Designing a minibinder against a Capnocytophaga PIN domain nuclease

This site on a Capnocytophaga PIN domain nuclease posed a problem of mixed chemistry. Aromatic and aliphatic side chains lay among charged ones, mostly acidic, so a binder had to cover greasy patches without stranding their polar neighbours away from water.

Target: MILITDANIIFSALLKPKSLIAQIIKEEHKFQFFAPDYLLDEFKVHQKRIEEMSPYTQSEFKEEWKLIRSRIKIVDSSEISNEIIDKSFEVVKDIDEWDIYFVALHFKTGHKIWTGDKELIKGLKAKGYNICITTEELKDKLYKKKE

Starting binder, 94 residues: SKEKAREEREVIVEVIEKRLKKRIKRADLSEEDKEYLEKMLKLIKEFKETGDKEVLKELYKLAEEFEGRSTSTRQQIFATIIMQYIDLLLESLN

Predicted structure:
């Protein structure tokens, strides 16, 4: 199962290493992760602050990020057609413009967006897009499938 | 702290610089739009060297003009993202 993830999911995994989010990213190999290249920019801007808030030493944080990063396929946003970008802008411009590349990656690939952003989920549903999946919903998929 | 704020600003500058360099390489870029991007790249490099808040204000104005020339959604979004990163730099210097 392939999921589109954002930087907040990554930050949560680093801040709470024993969380379900951290387990899903690092250990649940039935899941694969895509993200737009803008995720790397957002991570870089906040990286120092997240490291300081985390339970890791500097060395441990670097290795944990390397592990998590290895689980994520980065899609260069230049590979997404202008038609898909235009559609995505029309969908999100009155919800949250910052989410345009995540929504664009959904339209390109068909994969659901793993997010806890209630405003994004609600706004997309109001427009007829049921394209998100929450951590709680992923939990149900893990425990309802035997072993 | 002042050292932590400076380090955060340097990362934001690096992100802006990377995005400008990548955008300049697009084959579908008009000569005028390329000139805008090259001027913006010059200004962020000047800010990197000087720390001059007025250079950031000039850069913001140039990004705003670039957005106003927008012929595509992608260019509009690019300019908006750059302007928001500049705002973060300006807030950090405040």
């Amino acid at each position: 199962m392939i999921l589109i993830t954002d930087a907040n999911i990554i930050f949560s995994a680093l801040l709470k290493p024993k969380s379900l989010i951290a387990q899903i990213i690092k250990e649940e190999h039935k899941f694969q992760f895509f993200a737009p290249d803008y995720l790397l920019d957002e991570f870089k801007v906040h990286q120092k602050r997240i490291e300081e808030m985390s339970p890791y030493t500097q060395s441990e944080f670097k290795e944990e990020w390397k592990l998590i990063r290895s689980r994520i396929k980065i899609v260069d946003s230049s590979e997404i057609s202008n038609e898909i970008i235009d559609k995505s802008f029309e969908v999100v411009k009155d919800i949250d413009e910052w989410d345009i590349y995540f929504v664009a990656l959904h339209f390109k690939t068909g994969h659901k967006i793993w997010t806890g952003d209630k405003e994004l989920i609600k706004g997309l549903k109001a427009k007829g897009y049921n394209i998100c999946i929450t951590t709680e919903e992923l939990k149900d998929k893990l425990y309802k499938k035997k072993e | 702290s002042k050292e932590k704020a400076r380090e955060e600003r340097e990362v934001i500058v690096e992100v802006i610089e990377k995005r400008l360099k990548k955008r300049i390489k697009r084959a579908d870029l008009s000569e005028e739009d390329k000139e805008y991007l090259e001027k913006m790249l010059k200004l962020i490099k000047e800010f990197k060297e000087t720390g001059d808040k007025e250079v950031l204000k000039e850069l913001y104005k140039l990004a705003e003009e670039f957005e106003g020339r927008s012929t595509s959604t992608r260019q509009q979004i690019f300019a908006t993202i750059i302007m928001q990163y500049i705002d973060l730099l300006l807030e950090s210097l405040n």

All structures and outcomes here came from computation, not from measurement.

Binder helix 1 ran along target D37, Y38, D41, K44 and V45. Helix 4 reached target I85, F89, W98 and Y101, and the loop around I80. Each candidate was made from the running best, initially the starting binder, and compared with it.

1. R to I at position 74, in helix 4, was predicted to bind far worse. Arginine had hydrogen-bonded to target N82 and the backbone of S77 and I80. Isoleucine, with no side-chain donor, merely rested against target I85, apparently a poor exchange.

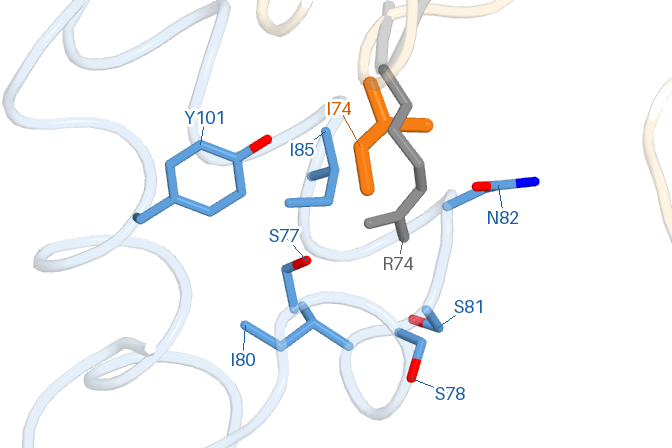
R to I at position 74, with the old side chain gray, the new one orange, and target residues including S77, I80, N82 and I85 blue. These views use one predicted model apiece and draw its polar contacts as dashes; the description keeps to bonds found in a majority of the models.

2. K to E at position 4, E to S at 32, R to L at 74 and Q to M at 76 were together expected to hurt badly. Binder L74 and M76 made nonpolar contacts, but the arginine's hydrogen bonds were gone. In helix 1, a salt bridge from position 4 to target E52 became a pairing of like charges. Position 32, in helix 2, made no steady contact.

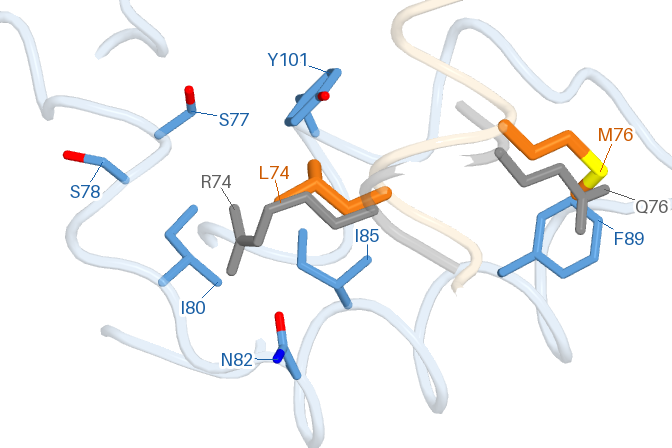
R to L at position 74 and Q to M at 76, with target I85, F89 and Y101.

3. K to Q at position 18, R to K at 74, Q to R at 84 and Y to F at 85 gave a candidate predicted to bind worse. Binder K74 kept the bonds to target I80 and N82 but missed S77, and Q18 gave up a salt bridge to target D41. A new bridge from binder R84 to target E42 seemingly did not compensate.

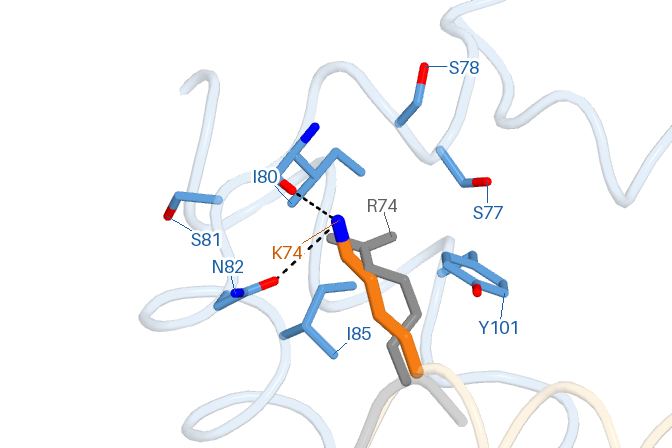
R to K at position 74, with target S77, I80 and N82.

4. K to E at position 4, V to S at 11, K to R at 34 and R to L at 74 were expected to hurt greatly. The binder shifted, losing the bridge to target E52, the arginine's hydrogen bonds and several other helix 1 contacts. Binder S11 hydrogen-bonded to target K44, while position 34 stayed off the interface.

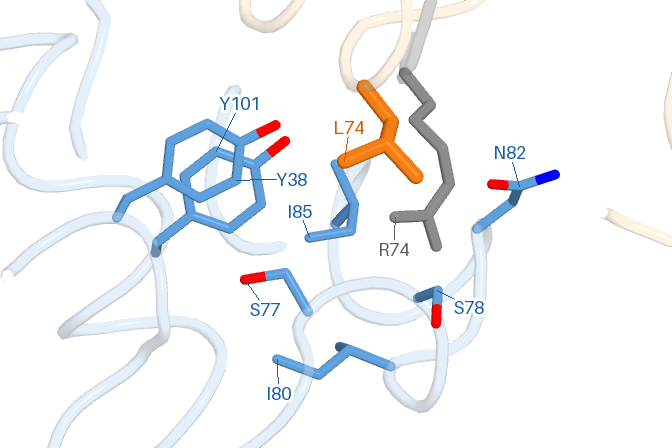
R to L at position 74, with target N82, I85 and Y101.

5. V to S at position 11 alone was predicted to bind better, and this became the running best. Valine had leaned on target K44 and V45, whereas serine touched only K44. Binder V15 now met that lysine too, and binder Q84 gained a hydrogen bond to target E97. A smaller, polar residue may have let helix 1 settle more comfortably beside the charge.

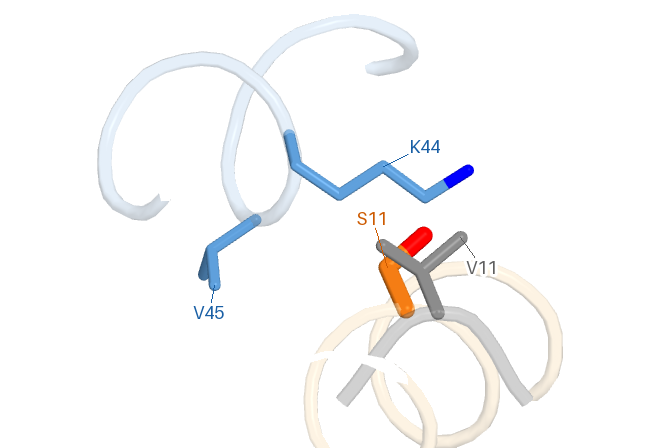
V to S at position 11, with target K44 and V45.

6. I to L at position 12, E to S at 14, Q to G at 84 and Y to F at 85 were expected to hurt severely. Binder L12 and F85 preserved the earlier packing, making the other mutations likelier causes. S14 lost the salt bridge to target K44, and G84 lost hydrogen bonds to target E97 and W98. Glycine also tends to destabilize helices.

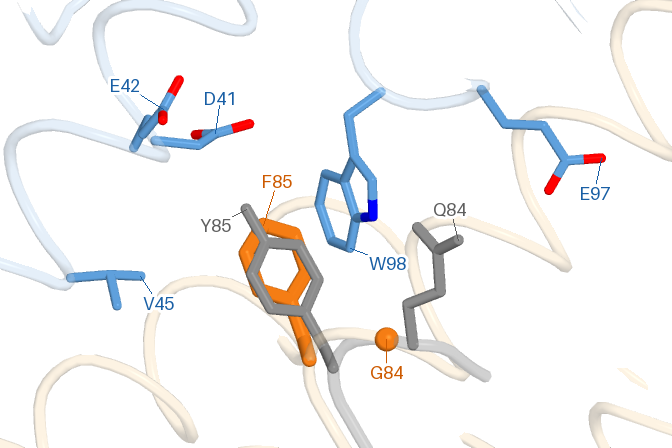
Y to F at position 85 and Q to G at 84, with target V45, E97 and W98.

7. Q to K at position 84, in helix 4, was expected to help and was carried forward. Glutamine had hydrogen-bonded to target E97 and W98. Lysine lay against both and formed a salt bridge with E97. Its hydrocarbon stem and charged tip probably suited a spot where an aromatic ring adjoined an acid.

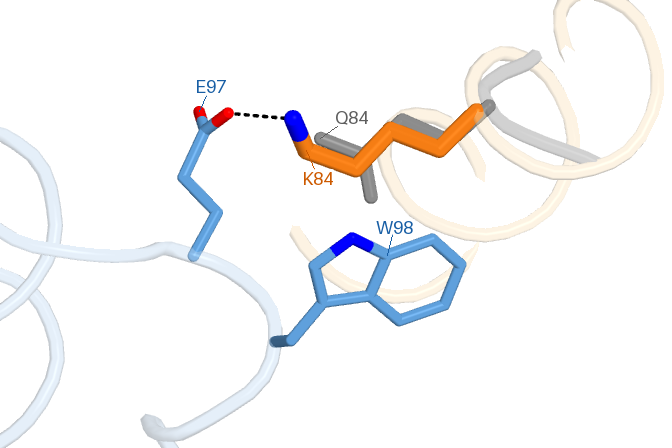
Q to K at position 84, with target E97 and W98.

8. With R to E at position 19, T to A at 73, T to S at 80 and L to R at 88, the candidate was predicted to bind worse. Binder R19 had bridged target D37 and D41, and glutamate instead put negative charge beside D41. Binder A73 lost the hydrogen bond to target D86, and the bridges to target D76 and E97 also went. These losses presumably outweighed a new bond from binder R88 to target H46.

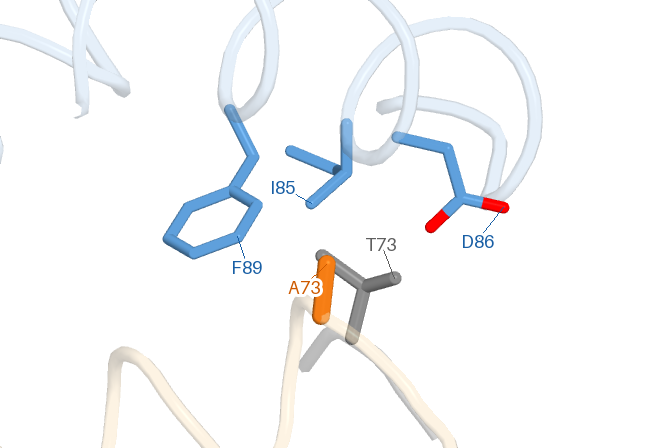
T to A at position 73, with target I85, D86 and F89.

9. R to A at position 74 was expected to hurt. Alanine scarcely reached the surface where arginine had hydrogen-bonded, and farther along the helix, binder K84 lost its bridge to target E97.

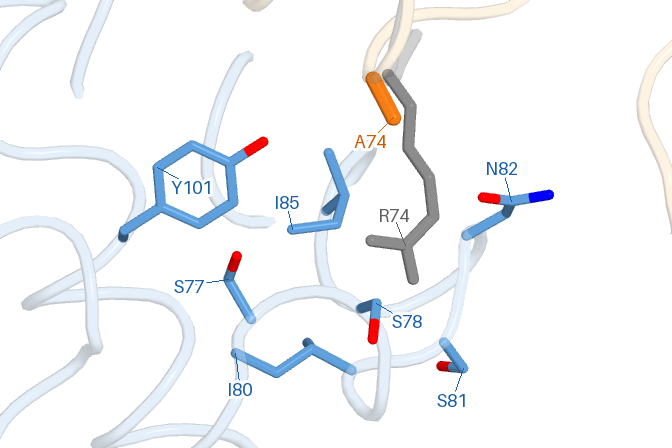
R to A at position 74, with target N82, I85 and Y101.

10. R to L at position 74, on its own, was predicted to bind far worse. Leucine retained contact with target I85 but none of the hydrogen bonds. It fared worse than alanine, perhaps because its bulk screened polar groups from water without offering them a partner.

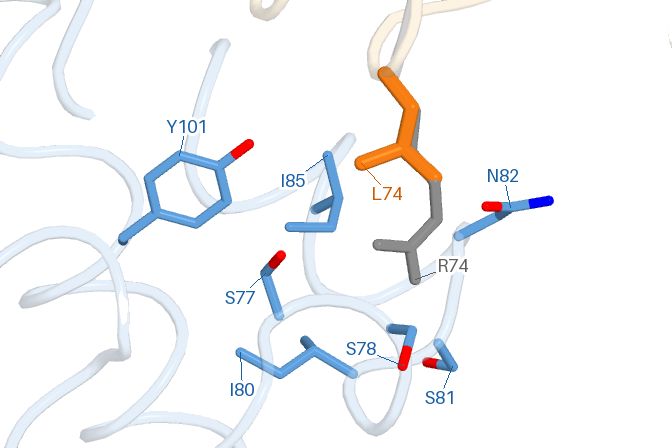
R to L at position 74, with target S77, I80, N82 and I85.

11. R to Y at position 19, T to M at 73, R to I at 74 and I to Y at 77 were expected to hurt greatly. The binder could not be placed reliably, so no new contacts could be read. The original residues had all engaged the target, with binder I77 nestled against target F89, I100 and Y101.

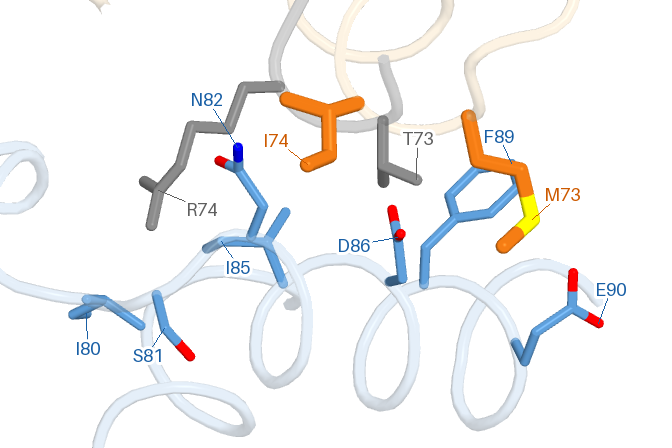
R to I at position 74 and T to M at 73, with target N82, I85, D86 and F89.

12. K to N at position 18, K to A at 25, Y to W at 85 and L to A at 88 were together expected to help, and all entered the running best. Tryptophan covered target V45 and W98, as tyrosine had, but with a broader ring. The other mutated residues made no steady contact, so the bridge from position 18 to target D41 appeared dispensable. Binder E8 gained a hydrogen bond to target H46.

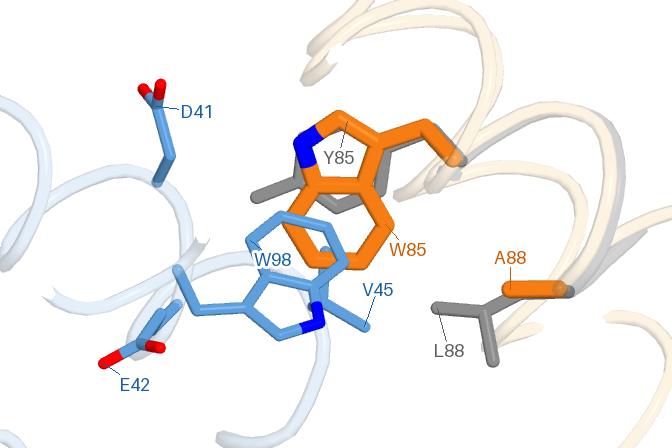
Y to W at position 85 and L to A at 88, with target V45 and W98.

13. The reversal, W to Y at position 85, was predicted to bind worse. Tyrosine held target W98 but no longer V45. This isolated a contribution from tryptophan, probably its ability to span both residues.

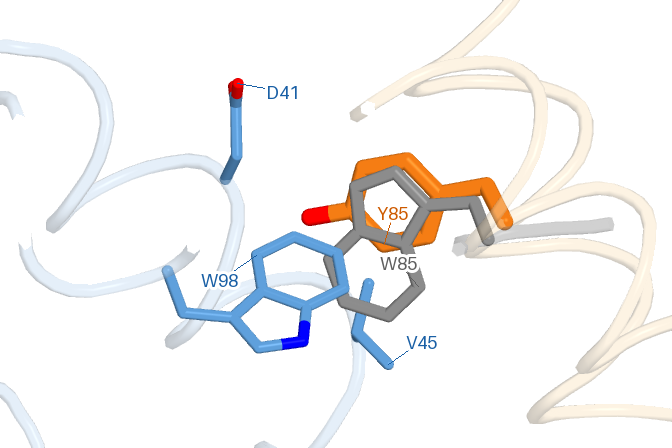
W to Y at position 85, with target D41, V45 and W98.

14. R to L at position 23, in helix 1, was expected to hurt. Neither side chain touched the target consistently. Binder W85 lost contact with target V45, but the local contacts did not explain why.

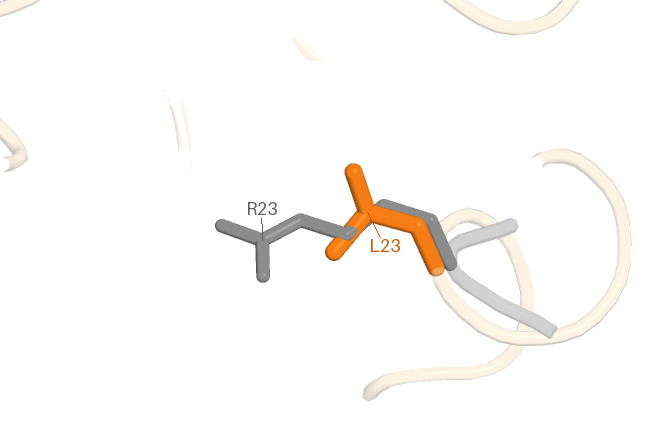
R to L at position 23, with no target residue near enough to draw.

15. K to E at position 4, S to T at 11, K to R at 84 and W to Y at 85 produced a candidate predicted to bind far worse. Binder E4 faced the like charge of target E52, and T11 touched target K44 instead of V45. R84 lacked the bridge to target E97, while Y85 held target V45 without W98. The blame could not be apportioned.

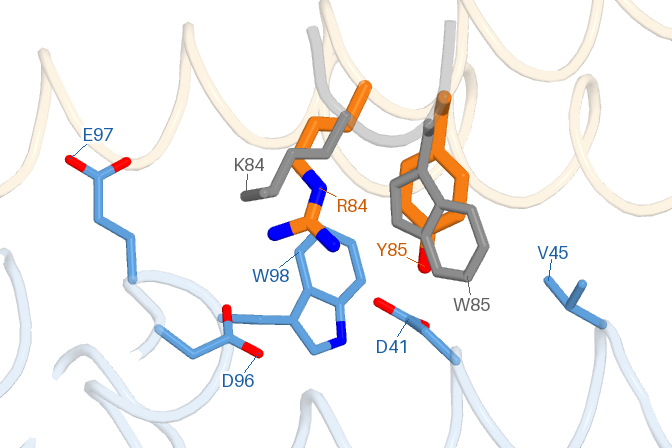
W to Y at position 85 and K to R at 84, with target V45, E97 and W98.

16. R to L at position 74, now alongside binder W85, was expected to hurt badly. Leucine only grazed target I85 and Y101. Binder K84 found new partners in target Y38 and E42, apparently too little to replace the arginine's hydrogen bonds.

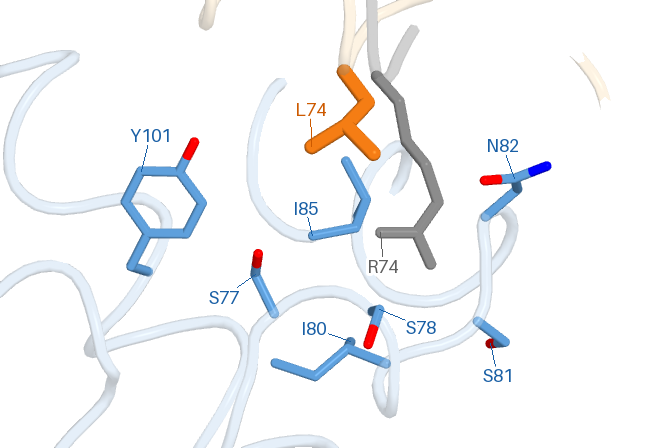
R to L at position 74, with target I80, N82, I85 and Y101.

Candidate 12 was the best overall and was predicted to bind far better than the start, with a confidently modelled interface. It carried S11, N18, A25, K84, W85 and A88.

Final binder: SKEKAREERESIVEVIENRLKKRIARADLSEEDKEYLEKMLKLIKEFKETGDKEVLKELYKLAEEFEGRSTSTRQQIFATIIMKWIDALLESLN

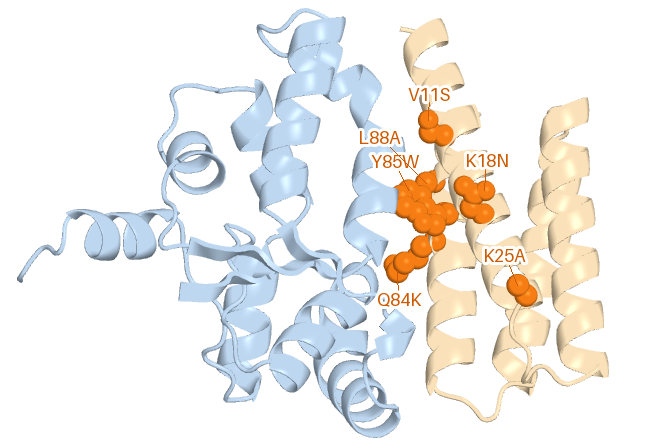
The final complex, with the target pale blue, the binder pale orange and side chains that differ from the start as orange spheres.

On binder helix 4, the predictions most clearly favored arginine at 74, donating hydrogen bonds to target N82 and the backbone of S77 and I80. They also favored lysine at 84 beside target E97 and tryptophan at 85 across target V45 and W98. Binder T73, I77 and I81 covered the hydrophobic surface, though none was tested alone.

On helix 1, they favored serine over valine at 11 and arginine over leucine at 23. Combined mutations also pointed to keeping complementary charges: binder K4 for target E52, E14 for target K44, and R19 for target D37 and D41. The changes to avoid were aliphatic residues at 74 and, less certainly, acids at 4 or 19 and glycine at 84.